Interviewer: What is the target, and where does the antibody sit?

Designer: It is a DUF721 domain-containing protein from Flavobacteriales, possibly a single domain. The site is mostly helical, with a loop glycine near its centre. Every structure and binding outcome here is predicted, and none is measured.

Interviewer: The target sequence is: MSKRNSNQTTLKEAIDRLLQAYKLKGKMQELDIVSSWEQIMGRTIAKRTKDLYIKDKVLVVKLDSSVLREELQMGKSKIIELINQHAGEEVVNEIILK

The starting antibody Fv is: VH: QVHLQQSGAELMKPGASVKISCKATGYSFNSQYMEWVKQRPGHGLEWLGEINPALNIKHYNEKFKGKATFTTDTSSNTAYMQLSSLTSEDSAVYYCSRYYVKDRDFYWGQGTSVTVSS VL: DIVMTQATPSIPVTPGESVSISCRSNKSLLDKNGINDLYWFLQRPGQSPRLLIFRASNRASGVPDRFSGSGSGTAFTLRISRVEAADVGIYFCLQTAELPLTFGAGTKLELK

This is the structural model for those sequences.
Amino acid sequence: MSKRNSNQTTLKEAIDRLLQAYKLKGKMQELDIVSSWEQIMGRTIAKRTKDLYIKDKVLVVKLDSSVLREELQMGKSKIIELINQHAGEEVVNEIILK
Amino acid sequence: QVHLQQSGAELMKPGASVKISCKATGYSFNSQYMEWVKQRPGHGLEWLGEINPALNIKHYNEKFKGKATFTTDTSSNTAYMQLSSLTSEDSAVYYCSRYYVKDRDFYWGQGTSVTVSS
Amino acid sequence: DIVMTQATPSIPVTPGESVSISCRSNKSLLDKNGINDLYWFLQRPGQSPRLLIFRASNRASGVPDRFSGSGSGTAFTLRISRVEAADVGIYFCLQTAELPLTFGAGTKLELK
């Protein structure tokens, strides 16, 4: 039992729990977006996607086909709309195609 | 509540073309891809390919490239598949289908029978 | 293309029996995350296919627990305990590990 557990220590523990919950939520959203990518875009694009991740609301997509990159480039804003609609909140606001 | 309603049976002559419809209800048609499957007795099921309605992006099984053409009409939530240059090998039941992760289930249309007779 | 083989085209059964249906692939269906991209369907006469098992071993929603899937890699089994008359139909497997998607030819479950 910590009789010296000050308000600062208790507040730090509460902040740490909130940060851990927020970090876990962010990771779960990223995993959900990976699942949403195939659901929305289809099997072919998903299987040709070499890397897919989200950092600071930027979806980074690495494709092994320049034709597919051009196709997705023309539809970036629609793809963002579909992903966020599927997630129920704004999780992506920009796409980088590599 | 997802329903895929397909058009009715077709009796066709060799060399003709046929267009099969698949009307979707109960989900956001634009937000998800759709697949087409061919079923022949004794030959099982064959995947024809997929279409993303929102982006109008299509990918075909190479075996059926040039035979099948996918389109959509997003205003009516309807997907279409056209089969060209029909032969007896095209006689089959054709399904539209989609996998929905939330329900962990595949949703299939009721099938459209195409019969090509000489 | 990945070839899916269901070696037994038909299995006669008596209600109450247990049966196993086999499906094999010529390539591993195991992905880098340890998930098998293998699905089992039932198609009853005159009906569209219905999903029973996803990712080799997970029952789809509403599927009774007398249906179970097992196996990994290249060999998979669908087991049906206490077969009922409503279980008659054609059972087939589907792989989604590679495009094009490919199906087994099916195994027909018949009474008697």

Designer: Numbering is sequential along each chain. H: and L: mark the antibody's heavy and light chains, and unprefixed residues are the target's. Each mutant is compared with the parent sequence, the best design so far.

Interviewer: Take H:Q32G + H:Y100D + L:A97L. Both heavy residues rest against Q39, and L:A97 hydrogen-bonds to K47 through its backbone.

Designer: Predicted binding is about unchanged. The glycine and aspartate only graze Q39, suggesting those side-chain contacts are dispensable. Leucine keeps the backbone bond.

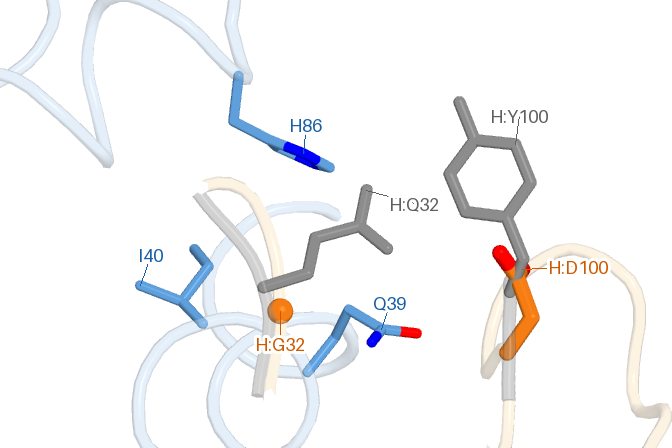
H:Q32G and H:Y100D near Q39, I40 and H86, with old side chains gray, new ones orange and target residues blue. These views use one predicted model apiece and draw its polar contacts as dashes; only those that persist from model to model count as bonds in the text.

Interviewer: What about H:S28G + H:Y100L? The serine has no lasting contact, and the tyrosine meets Q39.

Designer: This is a poorer predicted binder. Neither replacement engages the target, while H:Y33 and H:E35 stop packing against R43 and H:N52 loses its bond to I40. Those indirect losses may be the cost.

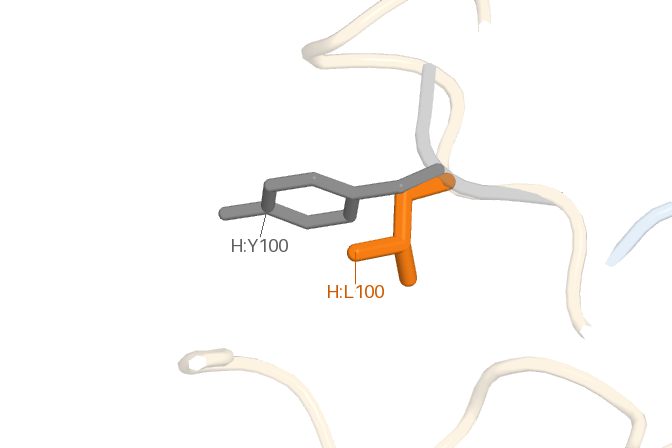
H:Y100L, with the old binder overlaid on the new pose.

Interviewer: In H:Y33V + L:L99F, the tyrosine covers Q39, G42 and R43, and the leucine lies against R43, T44 and K47.

Designer: Predicted binding is far weaker, with no reliable placement of the antibody. Valine may leave a gap, or phenylalanine may crowd the site.

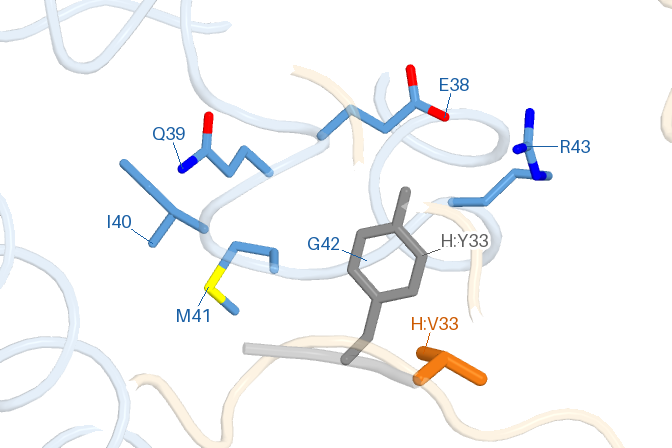
H:Y33V beside target residues E38 through R43.

Interviewer: And H:E50L + H:F106A + L:E98R? H:E50 touches G42 and R43 and hydrogen-bonds to the R43 and T44 backbone and to T44 itself. H:F106 skims R43, and L:E98 skims K47.

Designer: They are predicted to diminish binding sharply, leaving the pose uncertain. Leucine's side chain cannot make glutamate's hydrogen bonds, a plausible cause, though the other mutations may contribute.

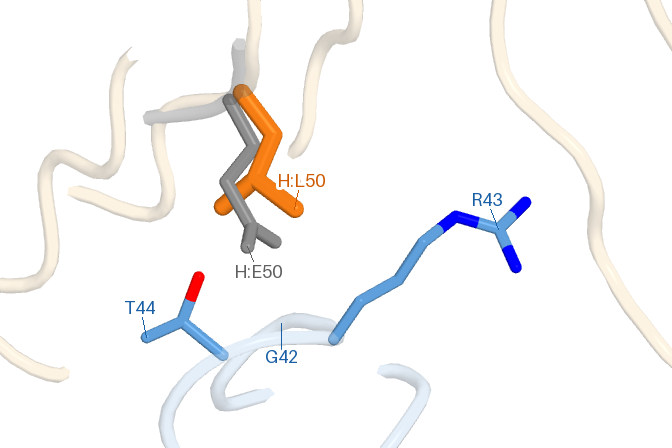
H:E50L overlaid on the earlier pose, near G42, R43 and T44.

Interviewer: H:I57S + H:Y100H + L:L101Q changes residues touching I45, Q39 and R43, respectively.

Designer: Predicted binding is weaker. The replacements hydrogen-bond to E71, Q39 and R43, but the I45 contact goes, as does the packing of H:Y33 and H:E35 against R43. The new bonds apparently fail to repay the lost packing.

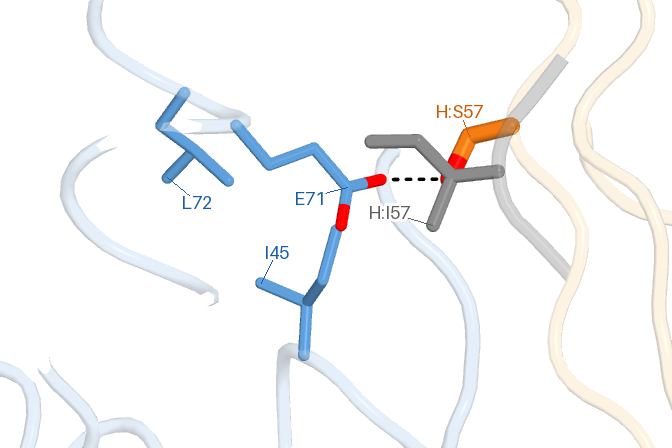
H:I57S near I45, E71 and L72.

Interviewer: How does H:Y33N + H:I57K fare? It replaces the ring over Q39, G42 and R43 and the isoleucine against I45.

Designer: It is a much poorer predicted binder, without a dependable pose. Small polar asparagine and charged lysine probably substitute badly for those largely nonpolar surfaces.

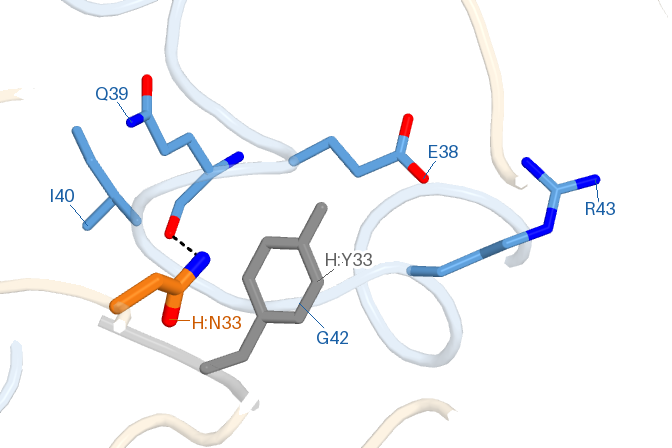
H:Y33N near E38, Q39, I40, G42 and R43.

Interviewer: H:E50H + H:Y100F + L:T96D alters the glutamate bonded to R43 and T44, the tyrosine at Q39, and a threonine whose backbone bonds to K47.

Designer: Predicted binding weakens and the pose shifts. Aspartate keeps the backbone bond and adds salt bridges to R43 and K47, but histidine only brushes T44 and phenylalanine leaves Q39. Losing the glutamate's bonds may outweigh the new charge pairing.

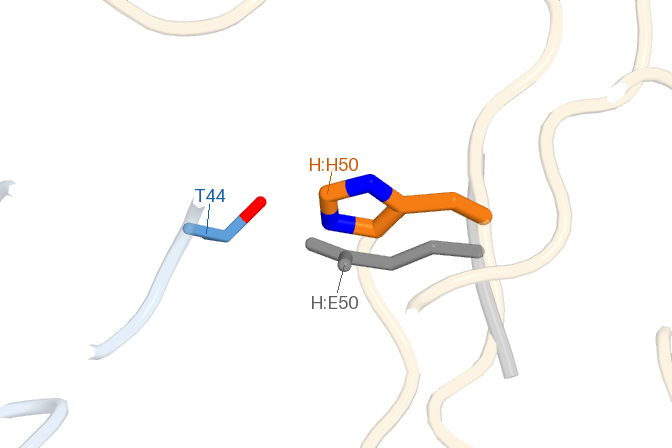
H:E50H near T44, with the old binder overlaid on the new pose.

Interviewer: What of H:N52M + L:T96W? The asparagine bonds to I40's backbone, and the threonine's backbone to K47.

Designer: The pair is predicted to diminish binding. In a shifted pose, methionine meets M41 and tryptophan meets R43, and both hydrogen bonds vanish. The extra bulk may displace the antibody.

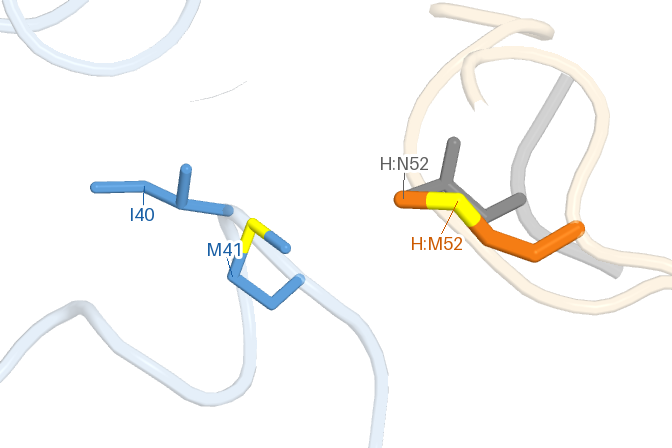
H:N52M beside I40 and M41.

Interviewer: In H:I57V + H:V101A, the isoleucine touches I45, while the valine rests against Q39 and bonds to it through its backbone.

Designer: This mutant is a poorer predicted binder. The new valine meets E71 instead of I45, and alanine scarcely reaches Q39. Shortening these side chains seems to loosen the fit.

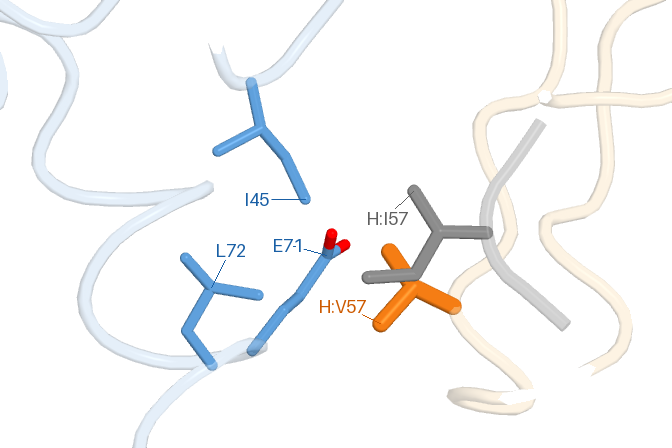
H:I57V near I45, E71 and L72.

Interviewer: Consider H:A54L + L:L99P. The alanine sits against K78 and L82, the leucine against R43, T44 and K47.

Designer: Predicted binding is much weaker. The new leucine keeps only L82, proline just grazes T44 and K47, and H:Y33, H:E35 and H:E50 stop packing against R43. Either proline's short, rigid ring or the added bulk at H:54 could be responsible.

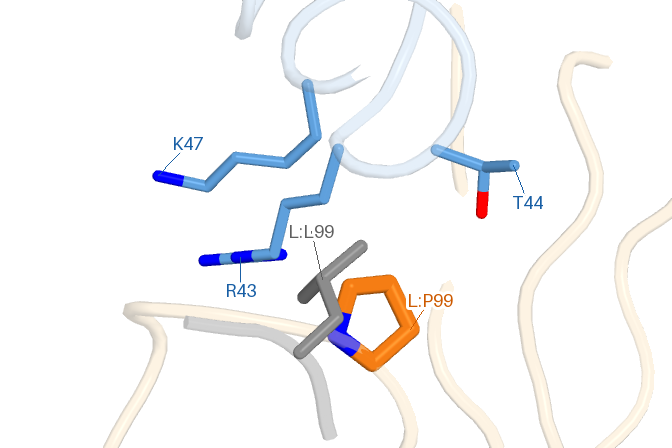
L:L99P near R43, T44 and K47.

Interviewer: And H:E35D + L:E98L? H:E35 lies along R43 and forms a salt bridge with it, while L:E98 brushes K47.

Designer: They are predicted to diminish binding. Aspartate keeps the bridge but loses the packing, and leucine makes no lasting contact. H:V101's bond to Q39 also goes. Reach may matter at H:35 as well as charge.

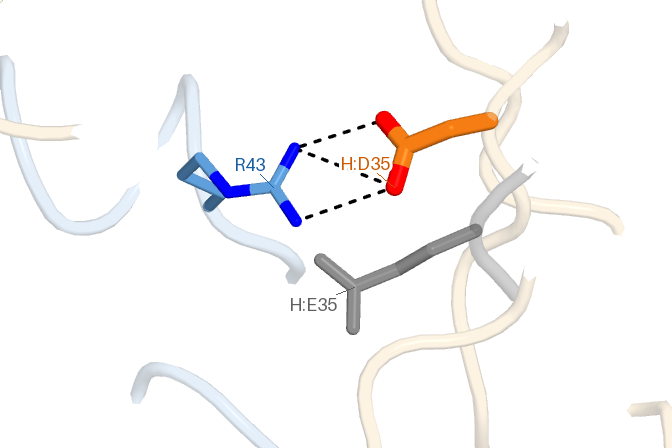
H:E35D beside R43.

Interviewer: In H:S28Q + H:Y99W, the serine is clear of the target and the tyrosine's backbone bonds to Q39.

Designer: Predicted binding holds about level, so the parent sequence stays. Glutamine remains uninvolved, and tryptophan keeps the bond, which presumably needs no particular ring. Elsewhere, H:K102 gains a salt bridge to D32 and H:Q32 loses its Q39 packing.

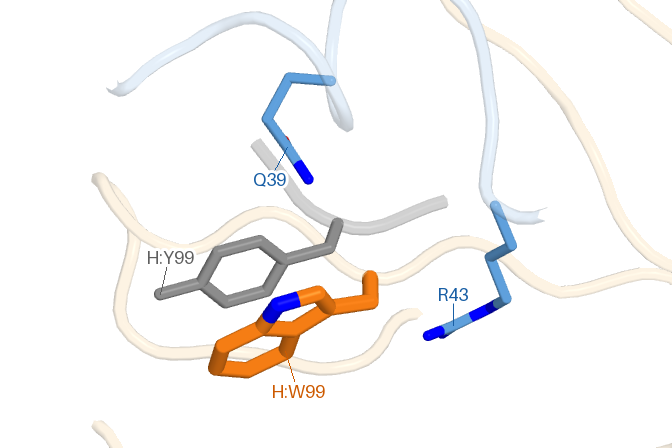
H:Y99W near Q39 and R43.

Interviewer: What about H:Q32L + H:E50N + H:R98K? The glutamine touches Q39, the glutamate bonds to R43 and T44, and the arginine has no regular target contact.

Designer: That is a far poorer predicted binder, with no trustworthy pose. Asparagine is shorter than glutamate and uncharged, so it may fail to sustain those bonds, though its effect is not isolated.

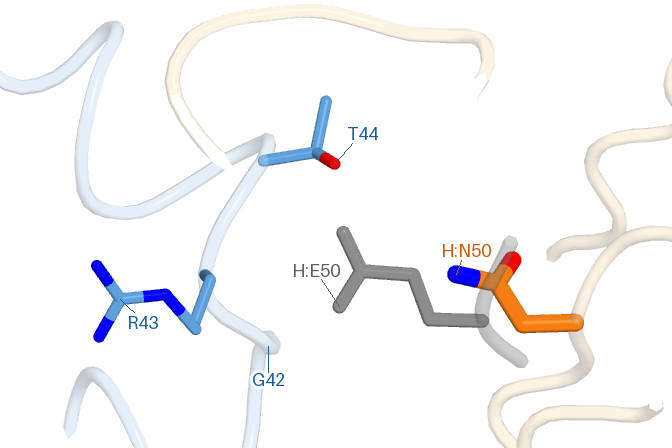
H:E50N near G42, R43 and T44.

Interviewer: In H:S31R + L:L101M, the serine skims Q39, I40 and L82, and the leucine rests against R43.

Designer: This pair is predicted to boost binding and becomes the parent sequence. Arginine reaches Q85, and flexible methionine keeps the R43 contact. A wider interface may explain the gain, but either mutation could be responsible.

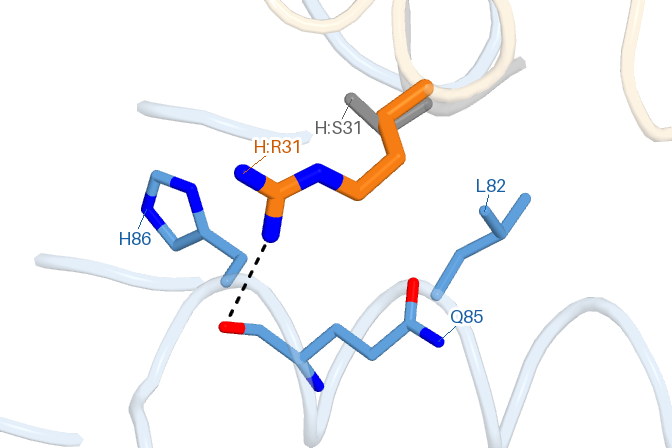
H:S31R near L82, Q85 and H86.

Interviewer: Take H:Y33F + H:L55I + L:L99Y. The tyrosine covers Q39, G42 and R43; H:L55 nestles among M41, K78, I79 and L82; L:L99 meets R43, T44 and K47.

Designer: Predicted binding is far weaker, and the pose is unresolved. Isoleucine's different branching might misfit its hydrophobic patch, or the new tyrosine might be too large. This mutant alone cannot assign the loss.

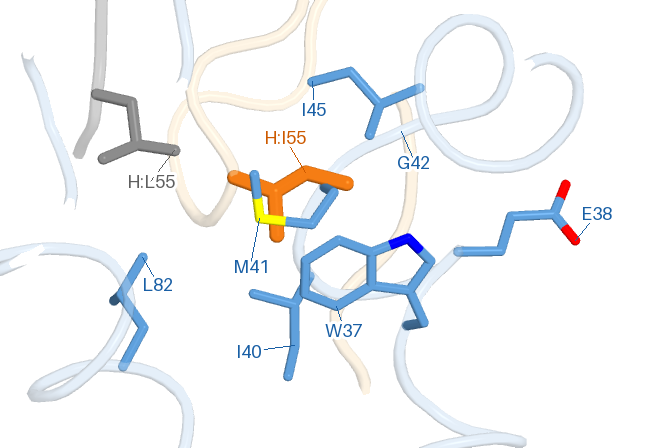
H:L55I overlaid on the earlier pose, near M41, I45 and L82.

Interviewer: H:K102E + L:K32F replaces lysines that lightly touch Q39 and K50, respectively.

Designer: It is predicted to diminish binding greatly. Glutamate grazes Q39 and H86, phenylalanine has no lasting contact, and H:R31, H:Y99 and H:V101 lose packing against Q85, R43 and E38. Repulsion from acidic D32 is possible, but the lysines' faint contacts do not explain so large a loss.

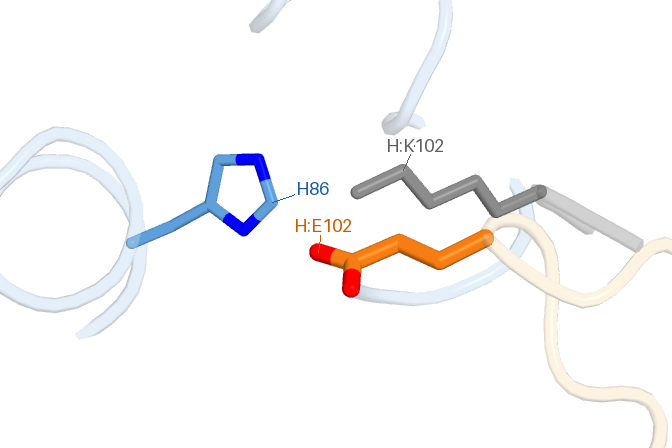
H:K102E near H86.

Interviewer: And H:Y33N + H:E50Q, changing the ring over Q39, G42 and R43 and the glutamate bonded to R43 and T44?

Designer: It is a much poorer predicted binder, with no convincing placement. Glutamine keeps glutamate's length but not its charge, and asparagine lacks the ring. Either loss could unsettle the grip around R43.

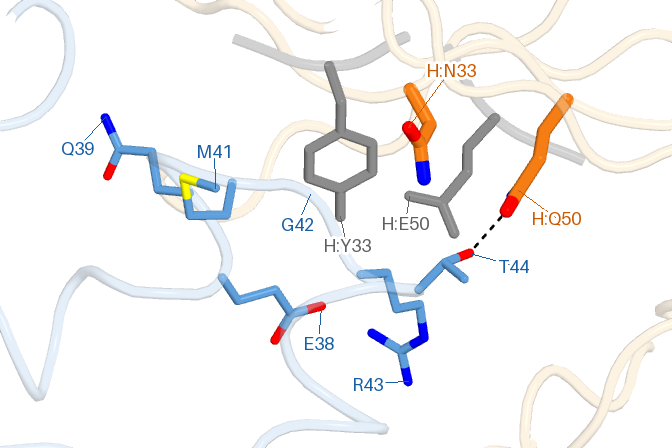
H:E50Q and H:Y33N near Q39, G42, R43 and T44.

Interviewer: In H:Y33F + H:A54G + L:N36Q, the tyrosine again covers Q39, G42 and R43, the alanine touches L82, and the asparagine is off the interface.

Designer: Predicted binding is stronger, making this the parent sequence. Phenylalanine keeps those contacts and adds E38 and a backbone-to-backbone bond with Q39. Glycine only skims K78 and L82, and glutamine stays uninvolved. The ring may settle closer, though no mutation can be credited alone. Its tolerance here suggests that H:L55I or L:L99Y drove the earlier loss.

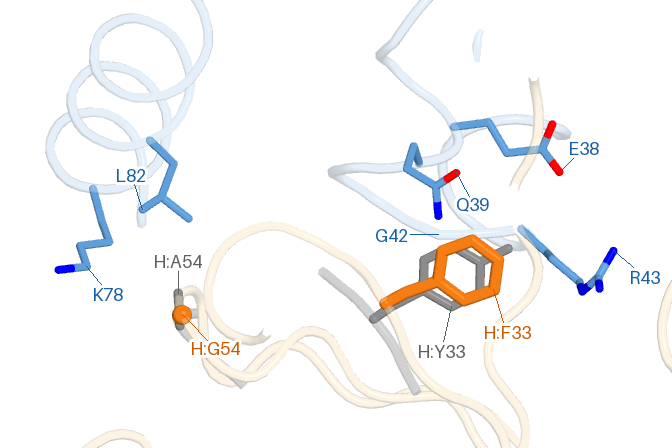
H:Y33F and H:A54G near E38, Q39, G42, R43, K78 and L82.

Interviewer: Which design is best overall?

Designer: The one carrying H:S31R + H:Y33F + H:A54G + L:N36Q + L:L101M. It is a better predicted binder than the start, with a confidently modelled interface.

Its sequence is: VH: QVHLQQSGAELMKPGASVKISCKATGYSFNRQFMEWVKQRPGHGLEWLGEINPGLNIKHYNEKFKGKATFTTDTSSNTAYMQLSSLTSEDSAVYYCSRYYVKDRDFYWGQGTSVTVSS VL: DIVMTQATPSIPVTPGESVSISCRSNKSLLDKNGIQDLYWFLQRPGQSPRLLIFRASNRASGVPDRFSGSGSGTAFTLRISRVEAADVGIYFCLQTAELPMTFGAGTKLELK

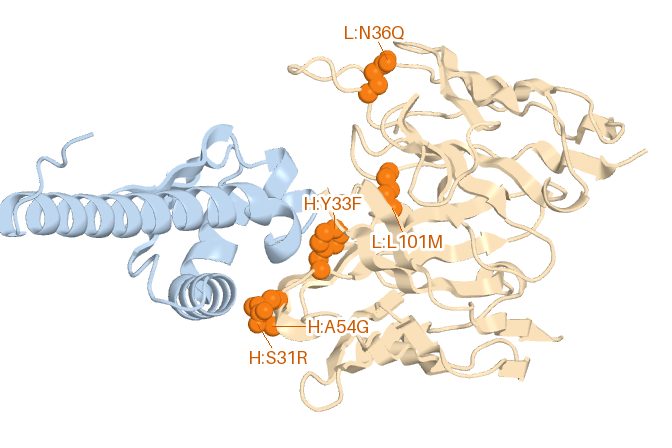
The final complex, with the target pale blue, the binder pale orange and side chains changed from the start as orange spheres.

Interviewer: What does this target want from a binder?

Designer: Mutations always came in groups, so single-position preferences are inferences. The predictions favor a close fit around Q39 to K47, centred on R43: an aromatic ring at H:33, glutamates at H:35 and H:50, leucine at L:99 and methionine or leucine at L:101. H:N52 bonds to I40, while the backbones of H:Y99 and H:V101 hold Q39 and that of L:T96 holds K47.

Around that core, they favor hydrophobic H:L55 against M41 and I79, H:I57 against I45, a small residue at H:54, arginine at H:31 reaching Q85 and H86, and lysine at H:102 facing D32. They disfavor removing the H:33 ring, replacing H:E50, putting a ring at L:99, reversing the H:102 charge, and trading snug packing for extra polar bonds.